Student: An arginine on a helix of the target meets both CDR2 and CDR3 of the starting nanobody. What surrounds it?

Tutor: The site is a mostly helical surface of sigma-70 region 4 from Gammaproteobacteria, with hydrophobic side chains among charged ones. Every structure and outcome here is computed, with binding judged from modelled interfaces rather than measured.

Student: Both chains are numbered sequentially, without an antibody scheme.

Target: MPRPPRNHLHDAMASLAKAQEQQQKTIDQHSKILQSQGQDIANLEAQVKDMRNNAIRAEVNSGVPTKVVAERYNVSPSRVSQIAPRRPN

Starting nanobody: QVQLQESGGGSVQPGGSLTLSCAASGYTFSDYSMGWFRQAPGKENEGVAAIYSGIGATTYADSVKGRFTISRDNAKDTVYLRMNSLKPEDTAIYYCASFRFSDGDDIDTTYWGQGTQVTVSS

Predicted structure:
Amino acid sequence: MPRPPRNHLHDAMASLAKAQEQQQKTIDQHSKILQSQGQDIANLEAQVKDMRNNAIRAEVNSGVPTKVVAERYNVSPSRVSQIAPRRPN
Amino acid sequence: QVQLQESGGGSVQPGGSLTLSCAASGYTFSDYSMGWFRQAPGKENEGVAAIYSGIGATTYADSVKGRFTISRDNAKDTVYLRMNSLKPEDTAIYYCASFRFSDGDDIDTTYWGQGTQVTVSS
Repeated sequence: MPRPPRNHLHDAMASLAKAQEQQQKTIDQHSKILQSQGQDIANLEAQVKDMRNNAIRAEVNSGVPTKVVAERYNVSPSRVSQIAPRRPN
Repeated sequence: QVQLQESGGGSVQPGGSLTLSCAASGYTFSDYSMGWFRQAPGKENEGVAAIYSGIGATTYADSVKGRFTISRDNAKDTVYLRMNSLKPEDTAIYYCASFRFSDGDDIDTTYWGQGTQVTVSS
């Protein structure tokens, strides 16, 4: 007498579902890596601007002429004045 | 093609010294500002030091002032980070970066290296 067949459809569907879950986990990991790299670059660029601008403000506030500061940081004198406005009074 | 190659990372004991190098190629090195940044496990990236194009002003994070020195050699297209008096909290991946500010004072071009590991532990 033949044995009842095993339910190979259930086994195949379970294997497919497991494979789909693994594919989704891999896609999710790659998305997190890409997003993290973009946020890291933006954060580093913001830090570069902050470090430069804080140094510019400190030099202007200590009395270094705008033209000299502009040459040190390789920015226009107009940009230096925008970063570190002087009060004429 | 632009390349930034970091070297000089490694393991040292607390109080030790390392010098990192970053060799650049494929662009006009002297037109760009250079920086060193680091990322410790579980932490955000931290700017460490920068040297700007032109006459080469330098800036440092407060946590490394007096211990680290950034310098550049435009004849060799290389930027250096000399790290003295290293502490366990200096443990991180260190990245070299090259950046240029645009007319609007945004960074319009940024190149980043692959990183070099620095480990400070007993």

What happens when binder isoleucine 107 goes to glycine, in CDR3?

Tutor: Predicted binding is reduced. Ile107 rests against target Glu45 and Val48, and the variant has no reliable pose. Glycine probably leaves that surface uncovered and loosens the loop.

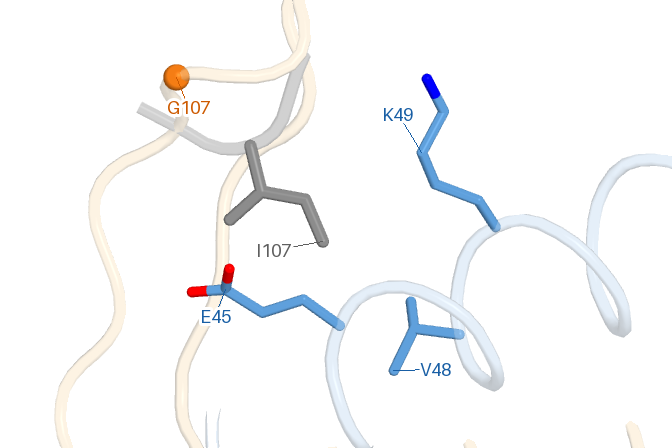
Isoleucine 107 to glycine, laid onto the earlier pose near target Glu45, Val48 and Lys49, with the old side chain gray, the new orange and target residues blue. The close-ups each come from a single predicted structure, whose polar contacts are dashed; only those that persist from model to model count as bonds in the text.

Student: And phenylalanine 101 to serine, in the same loop?

Tutor: The calculation disfavors it. The ring lies against target Val48, Lys49 and Arg52, the arginine you noticed. With serine the pose is uncertain, plausibly because a small polar group cannot cover valine and the carbon stems of those basic residues.

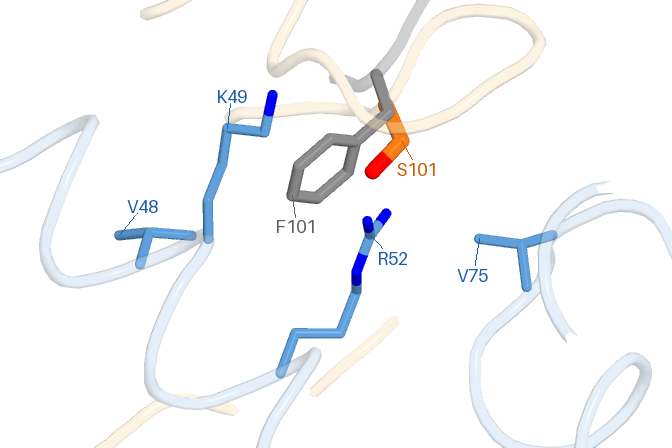
Phenylalanine 101 to serine, overlaid on the earlier pose beside target Val48, Lys49 and Arg52.

Student: What about isoleucine 107 to arginine?

Tutor: The predicted effect is negative. Arginine could in principle pair with target Glu45, but no dependable pose emerges. It trades isoleucine's compact hydrophobic surface for a positive charge near target Lys49.

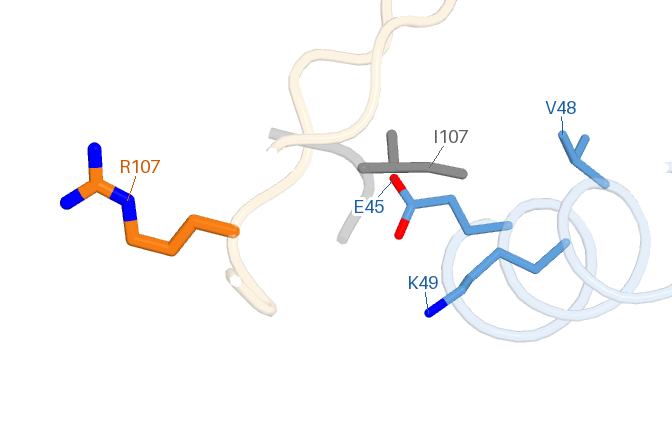
Isoleucine 107 to arginine, overlaid on the earlier pose near target Glu45, Val48 and Lys49.

Student: How about phenylalanine 99 to asparagine with glycine 104 to proline, both in CDR3?

Tutor: The pair is predicted to be very damaging. Phe99 covers target Val48, while Gly104 only grazes target Arg79. The variant cannot be placed confidently. Lost hydrophobic packing or a stiffened loop could be responsible, and the two cannot be separated.

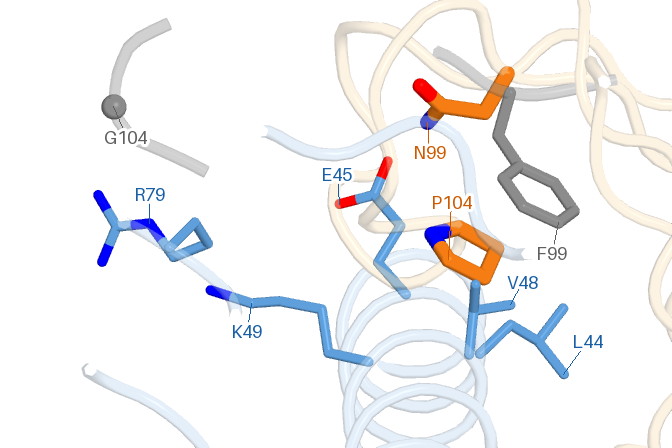
Phenylalanine 99 to asparagine and glycine 104 to proline, overlaid on the earlier pose with target Leu44, Val48 and Arg79.

Student: What does aspartate 105 to tyrosine do in CDR3?

Tutor: Predicted binding is essentially unchanged. Asp105 forms salt bridges with target Arg52 and Arg79 and a backbone hydrogen bond with Lys49. Tyrosine keeps only the packing against Arg79, but binder Gly104 gains a backbone hydrogen bond with Arg52, which may compensate. The starting design stays.

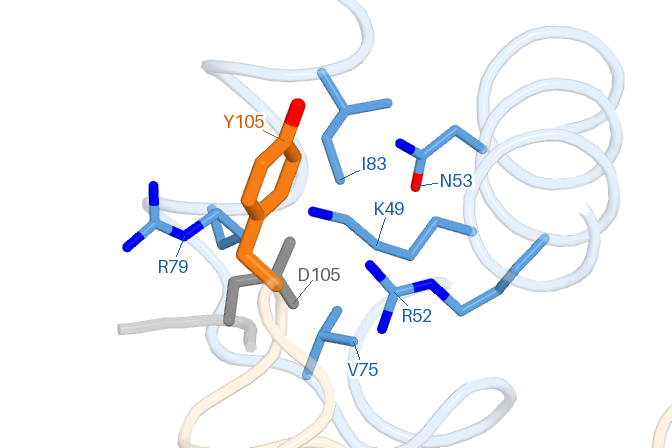
Aspartate 105 to tyrosine, with target Lys49, Arg52 and Arg79.

Student: In CDR2, what about tyrosine 52 to tryptophan?

Tutor: This is favored by the calculation and becomes the best design so far. Tyrosine touches target Arg52 and Tyr73 and hydrogen-bonds to the Arg52 backbone. Tryptophan gives up that bond but also reaches target Val48 and Met51, so the broader ring seems to fill this hydrophobic patch better.

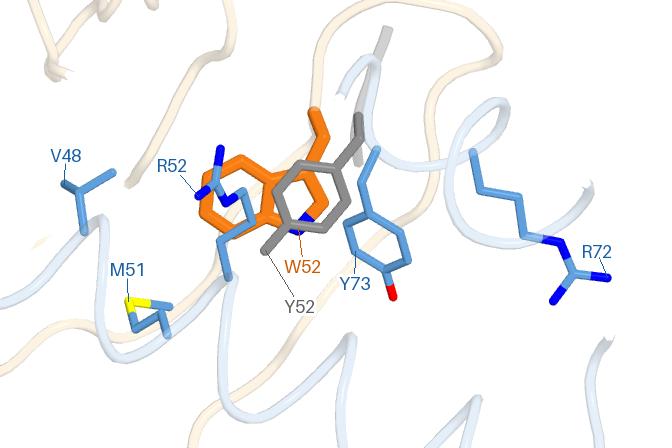
Tyrosine 52 to tryptophan, among target Val48, Met51, Arg52 and Tyr73.

Student: With Trp52 in place, how does isoleucine 107 to arginine fare?

Tutor: It is computed to be strongly unfavorable. Ile107 now touches target Lys49 as well as Glu45 and Val48, and arginine again leaves the pose unresolved. Repulsion from the lysine may add to the lost packing.

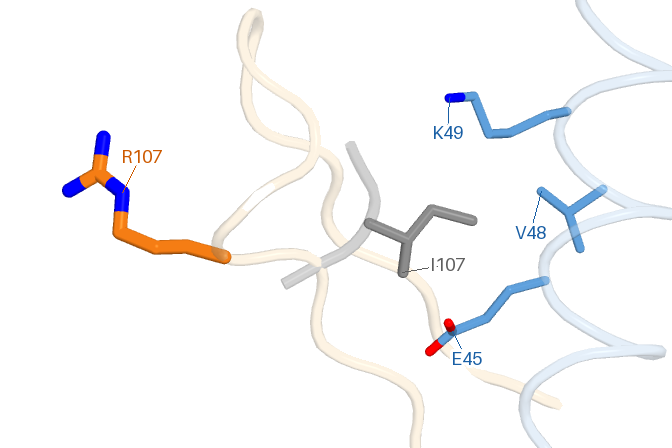
Isoleucine 107 to arginine, overlaid on the Trp52 design's pose near target Glu45, Val48 and Lys49.

Student: And isoleucine 107 to histidine?

Tutor: Predicted binding is sharply reduced, with no trustworthy pose. Histidine is usually uncharged, so charge alone is an unlikely explanation at this position. Its flat, polar ring probably fits that surface less well than a branched hydrocarbon.

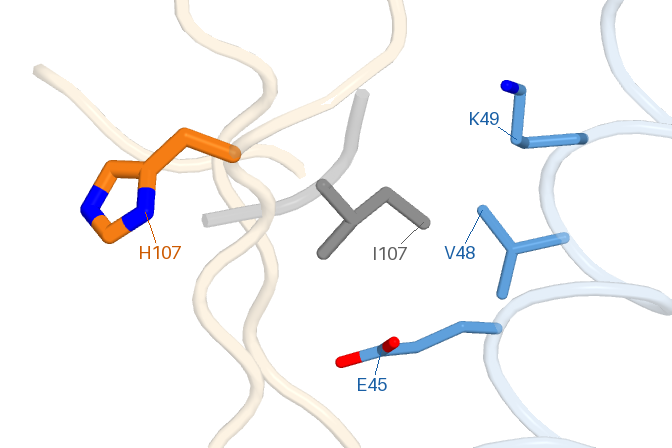
Isoleucine 107 to histidine, overlaid on the earlier pose beside target Glu45, Val48 and Lys49.

Student: What comes of glycine 104 to glutamine?

Tutor: The predicted effect is positive, and Gln104 joins Trp52 in the best design so far. Neither residue steadily touches the target here. Binder Thr59 regains a contact with target Met51 that it lost when Trp52 arrived, but the contacts offer no direct explanation.

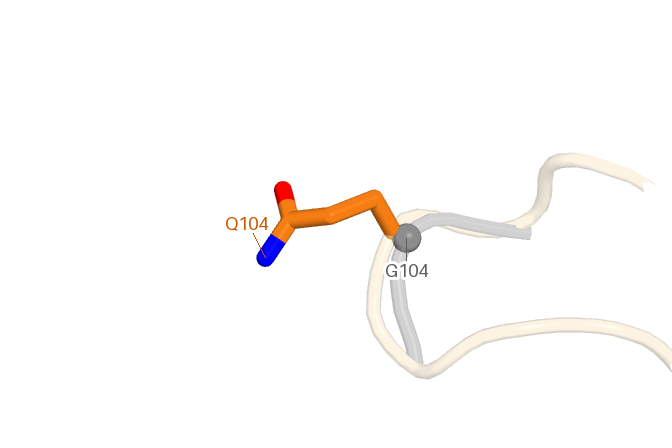
Glycine 104 to glutamine, with no target residue close enough to draw.

Student: And threonine 109 to arginine, further along CDR3?

Tutor: It is predicted to be tolerated, without a gain, so it is not kept. Neither side chain makes lasting contact with the target, which may be why the added charge matters little.

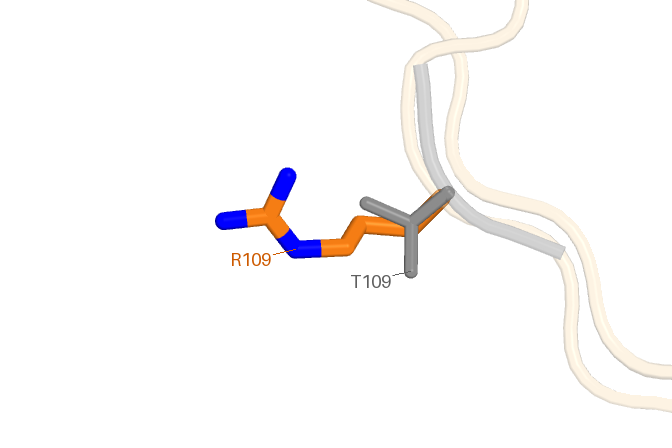
Threonine 109 to arginine, with no target residue near enough to show.

Student: What about glycine 54 to leucine in CDR2?

Tutor: That replacement is computed to be unfavorable. Glycine just brushes Asn74 in a target loop. Leucine finds no stable contact, and neighboring binder Ser53 loses its hydrogen bond to Asn74. The turn may need glycine's small size or flexibility.

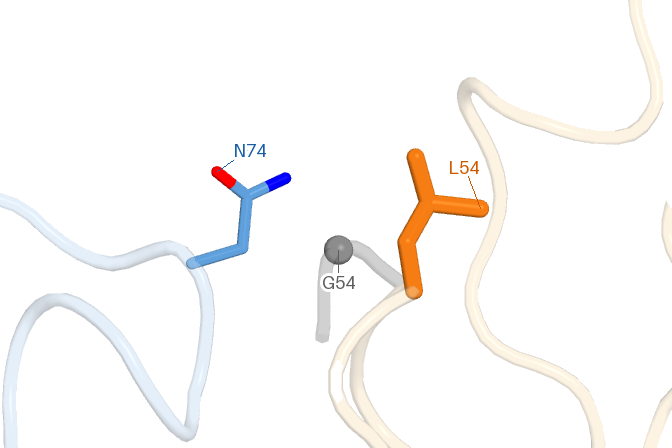
Glycine 54 to leucine, beside target Asn74.

Student: How does phenylalanine 99 to tryptophan turn out?

Tutor: The calculation strongly disfavors it. In the best design so far, Phe99 spans target Leu44, Glu45 and Val48. Tryptophan holds only Val48, while binder Thr110 and Trp112 lose packing against target Ile41 and Asp40, respectively. Phenylalanine's shape appears to fit this helix more closely.

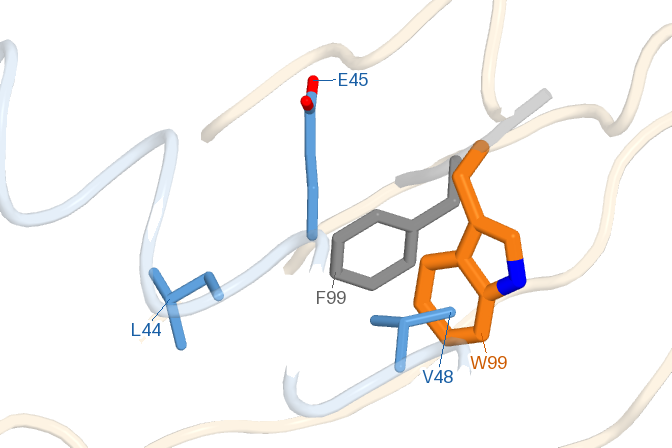
Phenylalanine 99 to tryptophan, with target Leu44, Glu45 and Val48.

Student: What about alanine 57 to tyrosine in CDR2, together with threonine 109 to arginine?

Tutor: Predicted binding is improved, and both enter the best design so far. Alanine touches target Arg72 and Tyr73. Tyrosine keeps those contacts, reaches target Glu59, and hydrogen-bonds to Glu59 and Arg72. Arg109 still has no steady contact and was neutral alone, so the gain probably comes from tyrosine's ring and hydroxyl.

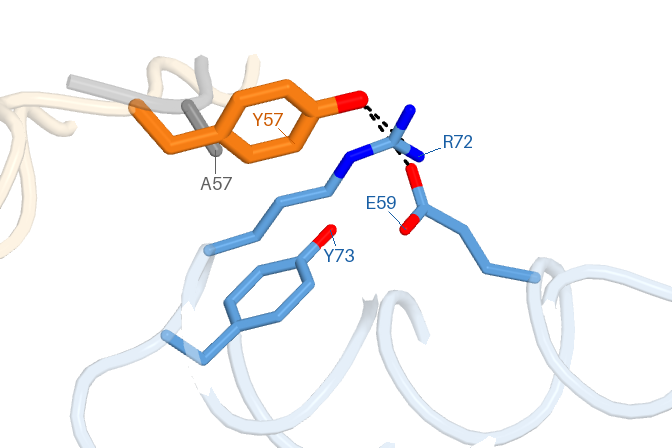
Alanine 57 to tyrosine, with target Glu59, Arg72 and Tyr73.

Student: And phenylalanine 99 to proline with aspartate 106 to serine, in CDR3?

Tutor: The predicted effect is strongly negative. Proline keeps target Val48 but loses Leu44 and Glu45, and serine drops the salt bridge between Asp106 and target Lys49. Either loss could matter.

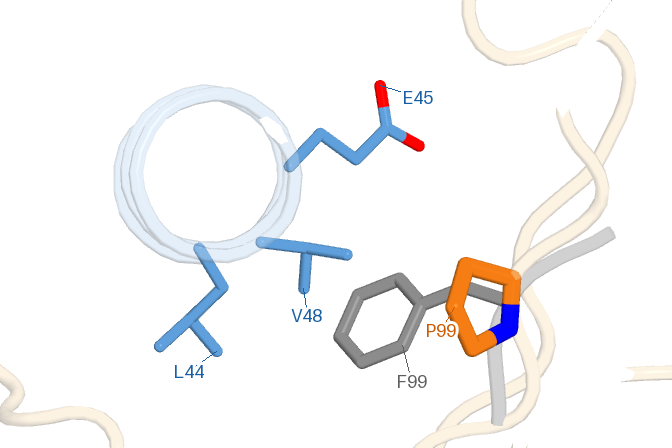
Phenylalanine 99 to proline, with target Leu44, Glu45 and Val48.

Student: What happens with aspartate 105 to tryptophan?

Tutor: It is predicted to be highly damaging. Tryptophan lies against target Arg79 and Ile83 and makes a backbone hydrogen bond with Arg52, but both salt bridges go. Tyrosine lost them without penalty in the starting design, so bulk may also count: binder Ser53 lets go of target Asn74, and binder Phe99 of target Leu44.

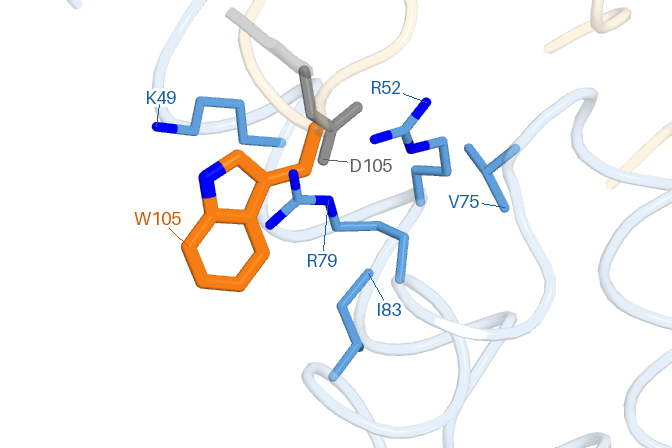
Aspartate 105 to tryptophan, with target Arg52, Arg79 and Ile83.

Student: And aspartate 105 to asparagine with isoleucine 107 to valine?

Tutor: Together they are computed to be very unfavorable. Asparagine hydrogen-bonds to target Arg52 and still touches Arg79, but forms no salt bridges. Valine, like Ile107 in this design, touches only target Glu45. Lost charge or the shorter side chain may contribute, but neither is tested alone.

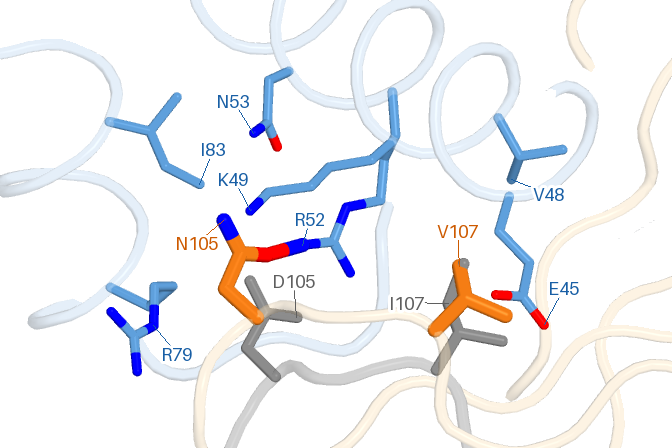
Aspartate 105 to asparagine and isoleucine 107 to valine, with target Glu45, Arg52 and Arg79.

Student: Which design is best overall?

Tutor: The one carrying Trp52, Tyr57, Gln104 and Arg109. Its predicted binding is greatly improved over the start, and its modelled interface is confident.

Final nanobody: QVQLQESGGGSVQPGGSLTLSCAASGYTFSDYSMGWFRQAPGKENEGVAAIWSGIGYTTYADSVKGRFTISRDNAKDTVYLRMNSLKPEDTAIYYCASFRFSDQDDIDRTYWGQGTQVTVSS

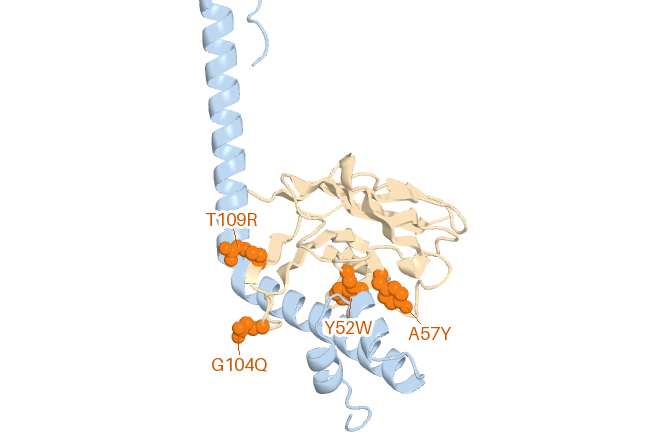
The final complex, with the target pale blue, the binder pale orange and the side chains that differ from the start as orange spheres.

Student: So what does this target want from a binder?

Tutor: The predictions favor hydrophobic cover along the helix bearing target Leu44, Val48 and Arg52, supplied by binder Phe99, Phe101 and Ile107, alongside the untested framework residues Phe37 and Trp112. In CDR2 they favor large aromatics: Trp52 against target Val48, Arg52 and Tyr73, and Tyr57 bonding to target Glu59 and Arg72. Binder Asp105 and Asp106 complement target Arg52, Arg79 and Lys49, though tyrosine at 105 is tolerated in the starting design. Binder Gln104 is favored for unclear reasons.

The calculations argue against tryptophan at binder positions 99 and 105, a small polar residue at 101, and glycine, arginine or histidine at 107. They also favor keeping binder Gly54, so that Ser53 can reach target Asn74.